# Substitutions in a nanobody against a Pseudomonas PepSY domain-containing protein

Target, a PepSY domain-containing protein from Pseudomonas: MKNTLLILASTLLLGAAAHAQAACDATLVKDLIGKKFDAATEKDAKARAGADIVRSTLPGGMFVTKDGANINRLSIMVDEEGKIKSITCN

Starting nanobody: QVQLQESGGGLVQPGSSLRLSCAASGFTFSLYAMAWVRQAPGKGPEWVSSINGRGNKTWYATSVKGRFSISRDNPSKTLYLQMNSLRPEDSAVYYCARVDGLDDGELNFYRGQGTQVTVSS

The two are predicted to dock like this:
């Protein structure tokens, strides 16, 4: 019942259309590299890249989904001065 | 400053074994759970295996269970991954990772630069 709907929705979206959520595209926010990371920049980056969540890290940080689910994450590496050094999806 | 340095990767044939090592410094190694995380080109990172600080509890992803073995040597501050019966789908950059927490259903790691493992005929 609910599992059939979820499976069908996922299968149909992969086969016929994307999931309701847009695919993350970090190339759309490359202009933010070098800028200061703050709440406004986070909101702008999330919306423009089409991400479901945003994670920021210092160099060396990494987030991994516990159950292995593929999620629409925008990962923003920020230096100690608060400037964006890299932006990637996933 | 925390440092994690992976080594032991390489190009091997299917069915081969490799042993990865990770030298840790800049933190009290025995107080932290450690993990191996791998990432293939164009894919998200995938958790492979974890071990608690004492080294007496281990966890494995279903895809590697029975083939991979995680271990640690706290006196030498070294983490290991023994990889047996390697398959082409195991090809990835393998990261040594310190477990820094759990945040909204995601594991938060600090990782090294990684070592490349390529399994190809």
């Amino acid at each position: 019942m609910k599992n059939t709907l979820l499976i069908l929705a996922s299968t149909l979206l992969l086969g016929a259309a994307a999931h309701a959520q847009a695919a993350c595209d970090a190339t759309l926010v490359k202009d933010l590299i070098g800028k200061k990371f703050d709440a406004a920049t986070e909101k702008d980056a999330k919306a423009r890249a089409g991400a479901d969540i945003v994670r920021s890290t210092l160099p060396g940080g990494m987030f991994v989904t516990k159950d292995g689910a593929n999620i629409n994450r925008l990962s923003i590496m920020v230096d100690e001065e608060g400037k964006i050094k890299s932006i990637t999806c996933n | 400053q925390v440092q994690l340095q992976e080594s032991g990767g390489g190009l091997v044939q299917p069915g081969s074994s490799l042993r990865l090592s990770c030298a840790a410094s800049g933190f009290t190694f025995s107080l932290y759970a450690m993990a191996w995380v791998r990432q293939a080109p164009g894919k998200g990172p995938e958790w492979v295996s974890s071990i608690n600080g004492r080294g007496n509890k281990t966890w494995y992803a279903t895809s590697v269970k029975g083939r991979f073995s995680i271990s640690r040597d706290n006196p030498s501050k070294t983490l290991y991954l023994q990889m047996n019966s390697l398959r082409p789908e195991d090809s990835a950059v393998y990261y040594c990772a310190r477990v820094d927490g759990l945040d909204d259903g995601e594991l938060n790691f600090y990782r090294g630069q990684g070592t490349q493992v390529t399994v190809s005929s």

Every structure and binding effect described here was predicted by computation rather than measured.

## G105D

G105D, in the nanobody's CDR3, was predicted to strengthen binding relative to the starting design. Gly105 had only grazed target Thr65 and Lys66, whereas Asp105 formed a backbone-to-backbone hydrogen bond with Lys66 and rested against target Ala69 and Ile71. These gains apparently outweighed a cost nearby, where binder Asp103 lost its salt bridge and backbone hydrogen bond to target Arg55. This variant became the reference.

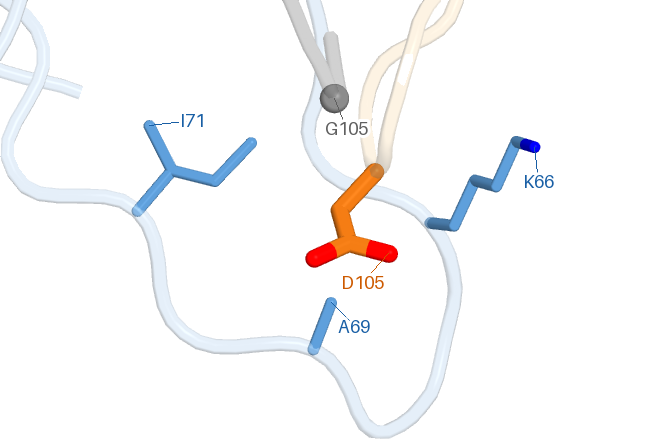
G105D with the old binder laid onto the new pose, showing the old side chain in gray, the new one in orange, and target Lys66, Ala69 and Ile71 in blue. The close-ups each come from a single predicted structure, whose polar contacts are dashed; a bond that most other predictions lack is treated as absent in the text.

## E106Q

Predicted binding weakened sharply with E106Q. In the reference, CDR3 residue Glu106 formed salt bridges with target Arg55 and Arg73 and lay against Phe63 and Ile71. The variant could not be placed reliably on the target. Glutamine keeps glutamate's size but lacks its charge, suggesting that the charge pairing mattered. Glu106 stayed.

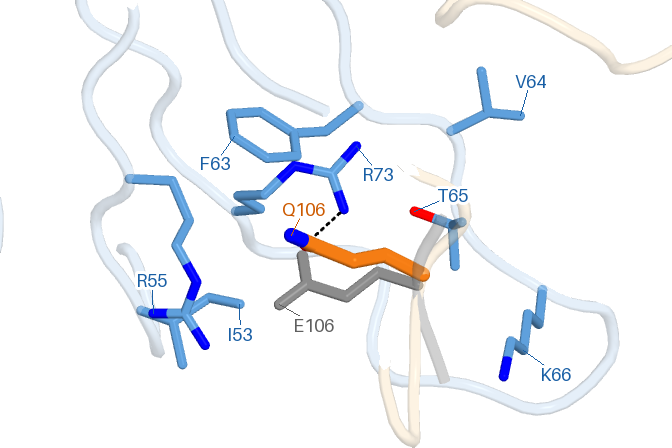
E106Q among target residues including Arg55, Phe63 and Arg73.

## L102D

The CDR3 substitution L102D was predicted to strengthen binding. Leu102 had made only marginal contact with target Lys66, while Asp102 formed a salt bridge with it. Giving the lysine's positive tip a negative partner probably explained the gain, and the reference now carried G105D+L102D.

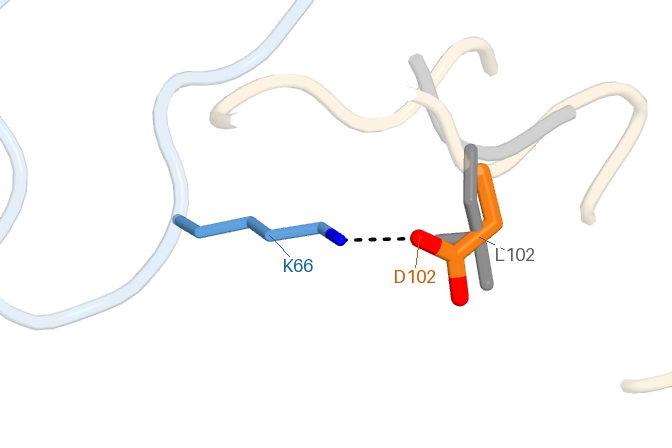
L102D beside target Lys66.

## N108F

With N108F, also in CDR3, binding was predicted to weaken. Asn108 had leaned on target Phe63, and the phenylalanine kept that contact while reaching target Thr57, Gly61 and Met62. The wider contact brought no benefit, perhaps because a bulky ring fitted this spot less comfortably than a small polar amide. The substitution was dropped.

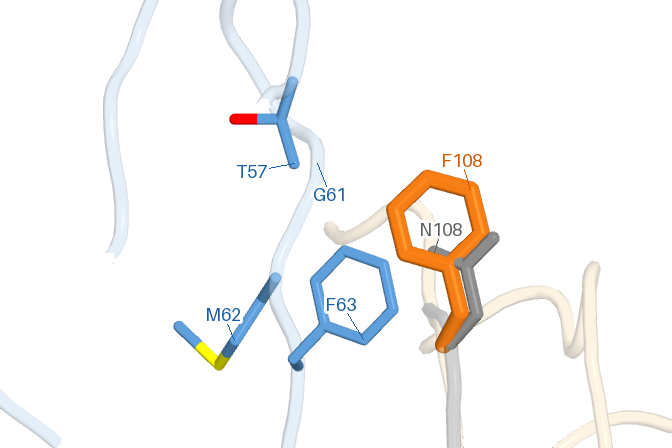
N108F with target Thr57, Gly61, Met62 and Phe63.

## E106I

E106I was predicted to weaken binding greatly. Binder Glu106 had paired with target Arg55 and Arg73 and touched Ile71, but no dependable pose emerged with isoleucine. A branched hydrocarbon cannot form salt bridges, which likely accounted for the loss. The reference was unchanged.

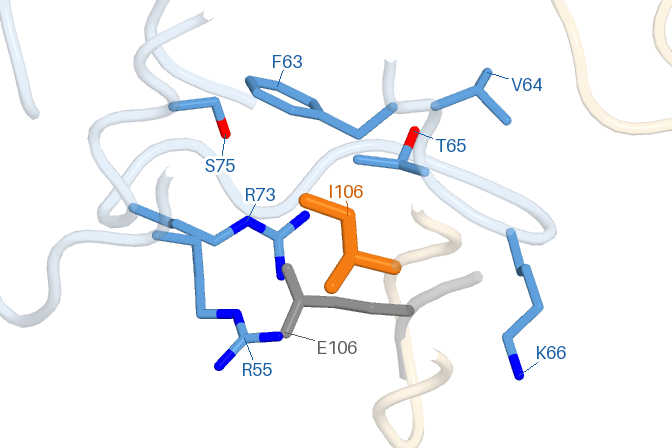
E106I with nearby target residues, including Arg55, Phe63 and Arg73.

## E106Y

The modelled effect of E106Y was much weaker binding, and the binding mode was left uncertain. Tyrosine can stack against arginine, but that evidently did not replace glutamate's attraction to target Arg55 and Arg73. Amide, aliphatic and aromatic replacements all pointed to a need for negative charge, and Glu106 was kept.

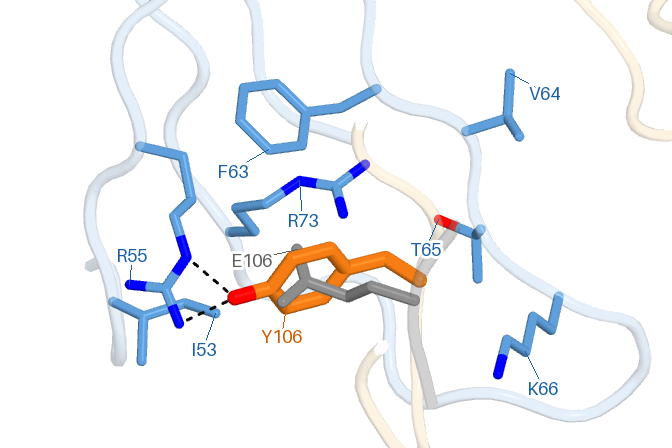
E106Y surrounded by target residues including Ile53, Arg55, Phe63 and Arg73.

## S30R

S30R left predicted binding about the same. Neither serine nor arginine at this CDR1 position made a persistent contact with the target, so the added charge presumably had no partner. It was not carried forward.

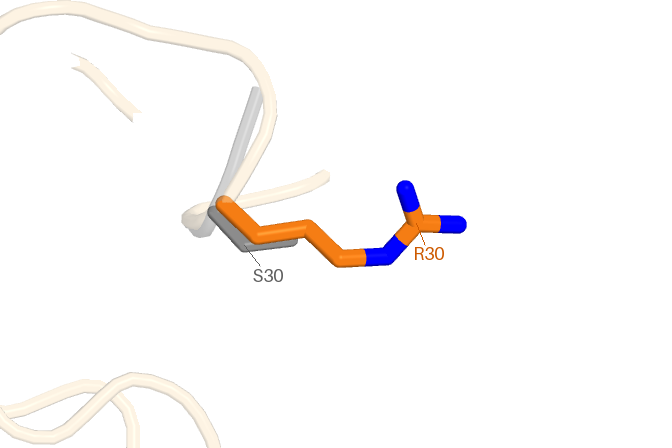
S30R, with no target residue close enough to be drawn.

## D103W

Little changed in predicted binding with D103W. In the reference, CDR3 residue Asp103 only brushed target Lys66. Tryptophan lay against target Phe63 and made a backbone hydrogen bond to Lys66, so the contacts alone did not explain the lack of a gain. The reference kept Asp103.

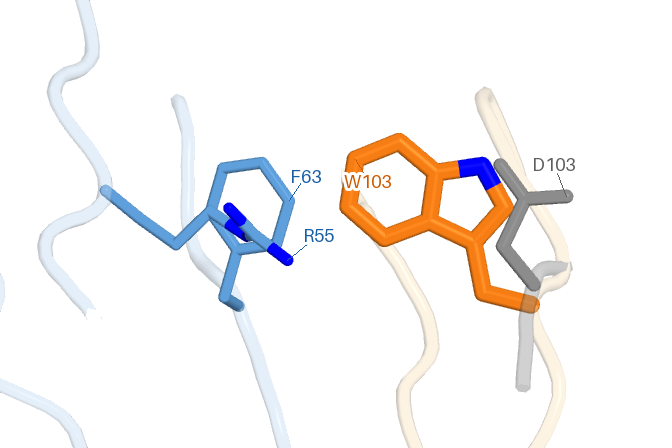
D103W with target Arg55 and Phe63.

## D104I

D104I, in CDR3, was predicted to weaken binding severely and was set aside. Asp104 had made a backbone hydrogen bond to target Lys66, and the variant had no trustworthy placement. That modest contact hardly explained so large an effect. Possibly an acidic, water-friendly side chain helped the loop hold its binding shape.

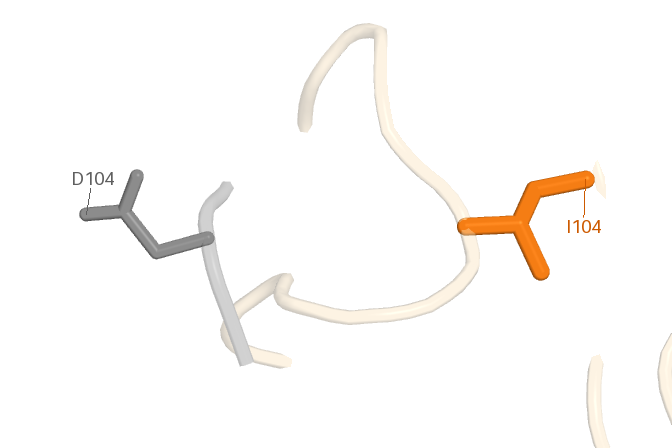
D104I with the variant laid onto the earlier design's pose and no target residue near enough to be drawn.

## F109Q

A large drop in predicted binding followed F109Q. Phe109, in CDR3, had rested on target Val64 while its backbone hydrogen-bonded to that of target Met62. With glutamine, the complex could not be modelled with confidence. A polar amide was probably a poor match for this hydrophobic patch, and the reference stood.

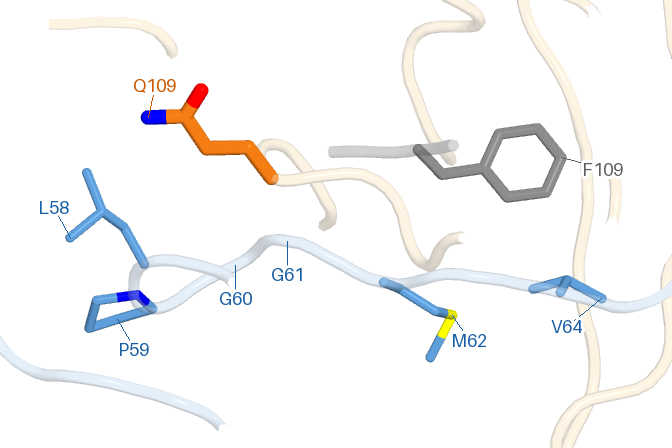
F109Q with the variant laid onto the earlier design's pose, near target residues including Gly60, Met62 and Val64.

## D104M

D104M was predicted to make binding far weaker. Binder Asp104 had offered a backbone hydrogen bond to target Lys66, while the methionine variant found no convincing pose. Since flexible methionine fared like branched isoleucine, lost charge or polarity seemed a likelier cause than shape. Asp104 remained.

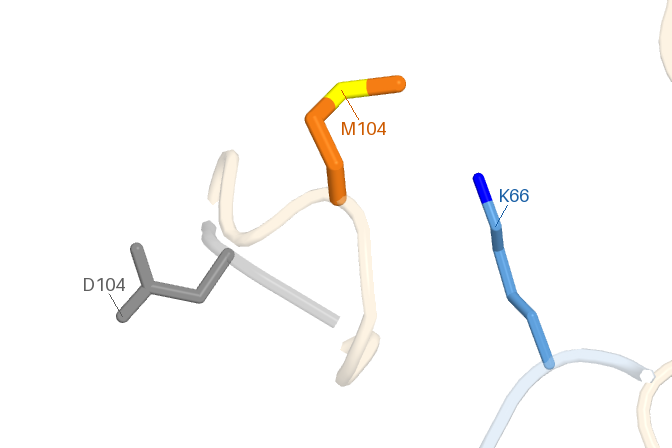
D104M near target Lys66.

## N108W

N108W weakened predicted binding. Tryptophan contacted target Phe63, as asparagine had, and binder framework residue Val37 gained a contact with target Met62. These contacts did not account for the decline, but together with N108F the result suggested that large aromatics suited this position poorly. Asn108 was retained.

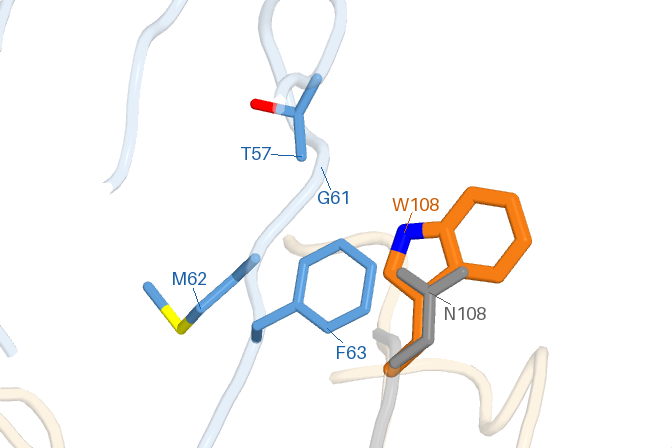
N108W with target Thr57, Gly61, Met62 and Phe63.

## F109V

Binding was predicted to strengthen with F109V. Valine preserved the backbone hydrogen bond to target Met62 and nestled against that residue instead of target Val64. In the binder's framework, Trp47 picked up contact with Val64 as Pro45 lost it, and Ala61 met target Asp67. Binder Glu106 also gained contact with target Phe63.

A smaller side chain that was still hydrophobic may have let the surrounding surfaces settle together. The reference became G105D+L102D+F109V.

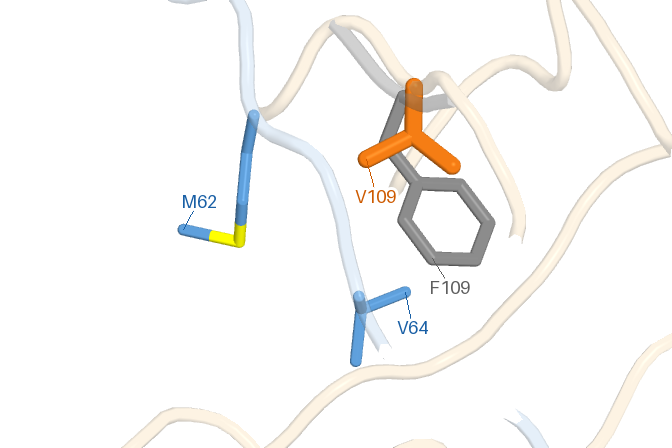
F109V beside target Met62 and Val64.

## L107D

L107D was predicted to weaken binding substantially. Leu107, in CDR3, had shared a backbone hydrogen bond with target Val64 and lain against Val64 and Lys66, whereas aspartate scarcely reached Val64. The binder also lost the salt bridge from Asp102 to target Lys66, along with contacts from Ala61 to target Asp67 and from Asp105 to target Ile71. Leucine's nonpolar bulk probably helped seat the whole loop, and it stayed.

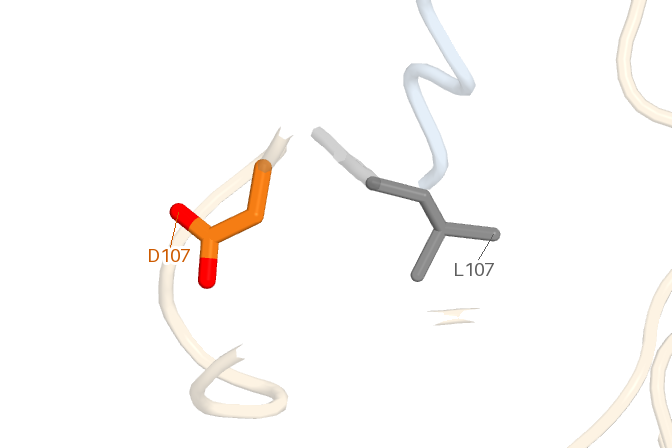
L107D with the old binder laid onto the new pose and no target residue close enough to be drawn.

## D105N

D105N made no appreciable difference to predicted binding. Like aspartate, asparagine formed the backbone hydrogen bond with target Lys66 and touched Ala69 and Ile71. The earlier benefit of G105D therefore seemed to come from shape and backbone placement rather than charge. The reference kept Asp105.

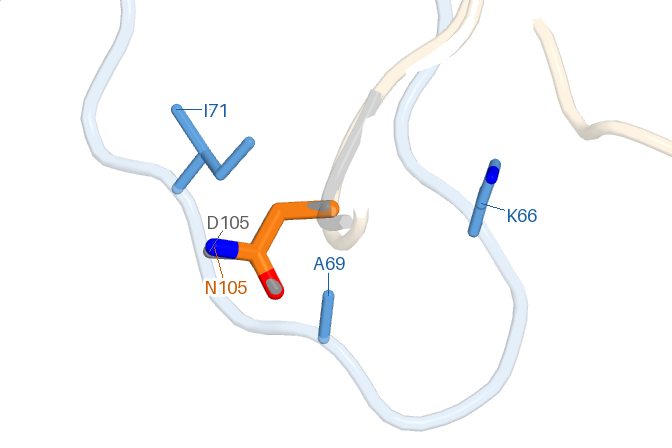
D105N with target Lys66, Ala69 and Ile71.

## D104E

With D104E, predicted binding was essentially unchanged. Both aspartate, in the current reference, and glutamate only skimmed target Lys66. Tolerance of another acid, but of neither hydrophobic replacement, fitted a role for charge or polarity more than for a precise contact. The substitution was not adopted.

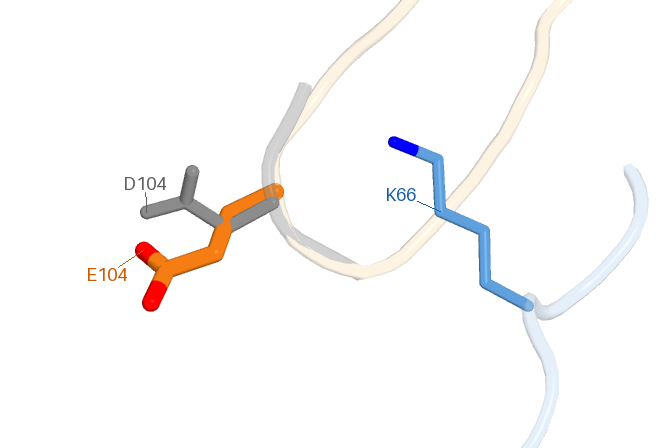
D104E near target Lys66.

## The final design: G105D+L102D+F109V

The best design overall carried G105D+L102D+F109V. It was predicted to bind far more strongly than the starting nanobody, and its interface was modelled with confidence.

Final sequence: QVQLQESGGGLVQPGSSLRLSCAASGFTFSLYAMAWVRQAPGKGPEWVSSINGRGNKTWYATSVKGRFSISRDNPSKTLYLQMNSLRPEDSAVYYCARVDGDDDDELNVYRGQGTQVTVSS

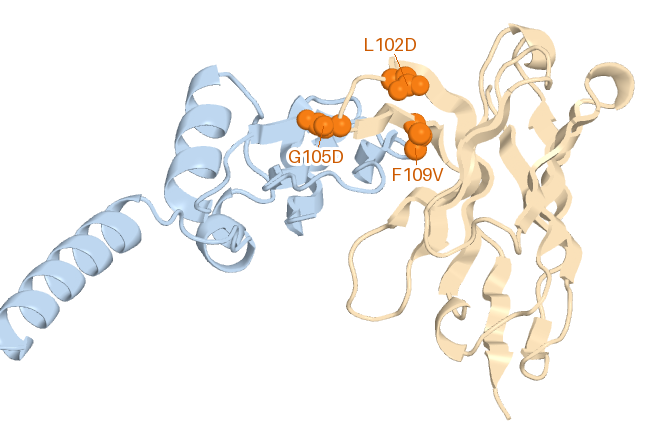
The whole final complex, with the target in pale blue, the binder in pale orange and the side chains of G105D+L102D+F109V as orange spheres.

The predictions favored a CDR3 running alongside target residues 60 to 66, with binder residues 105, 107 and 109 and framework Arg111 pairing backbone to backbone with target Lys66, Val64, Met62 and Gly60, respectively. Framework Val37, Pro45 and Trp47 helped cover the target's hydrophobic Met62 and Val64.

Among binder side chains, they favored glutamate at 106 facing target Arg55 and Arg73, and aspartate at 102 facing target Lys66. Position 107 did best with leucine, and 109 with a compact hydrophobe, valine. Aspartate or asparagine served at 105, and either acid at 104, while the substitutions tried at 30 and 103 made little difference.

The predictions argued against removing the charge at 106, and against hydrophobic residues at 104, an acid at 107, large aromatics at 108 or a polar amide at 109.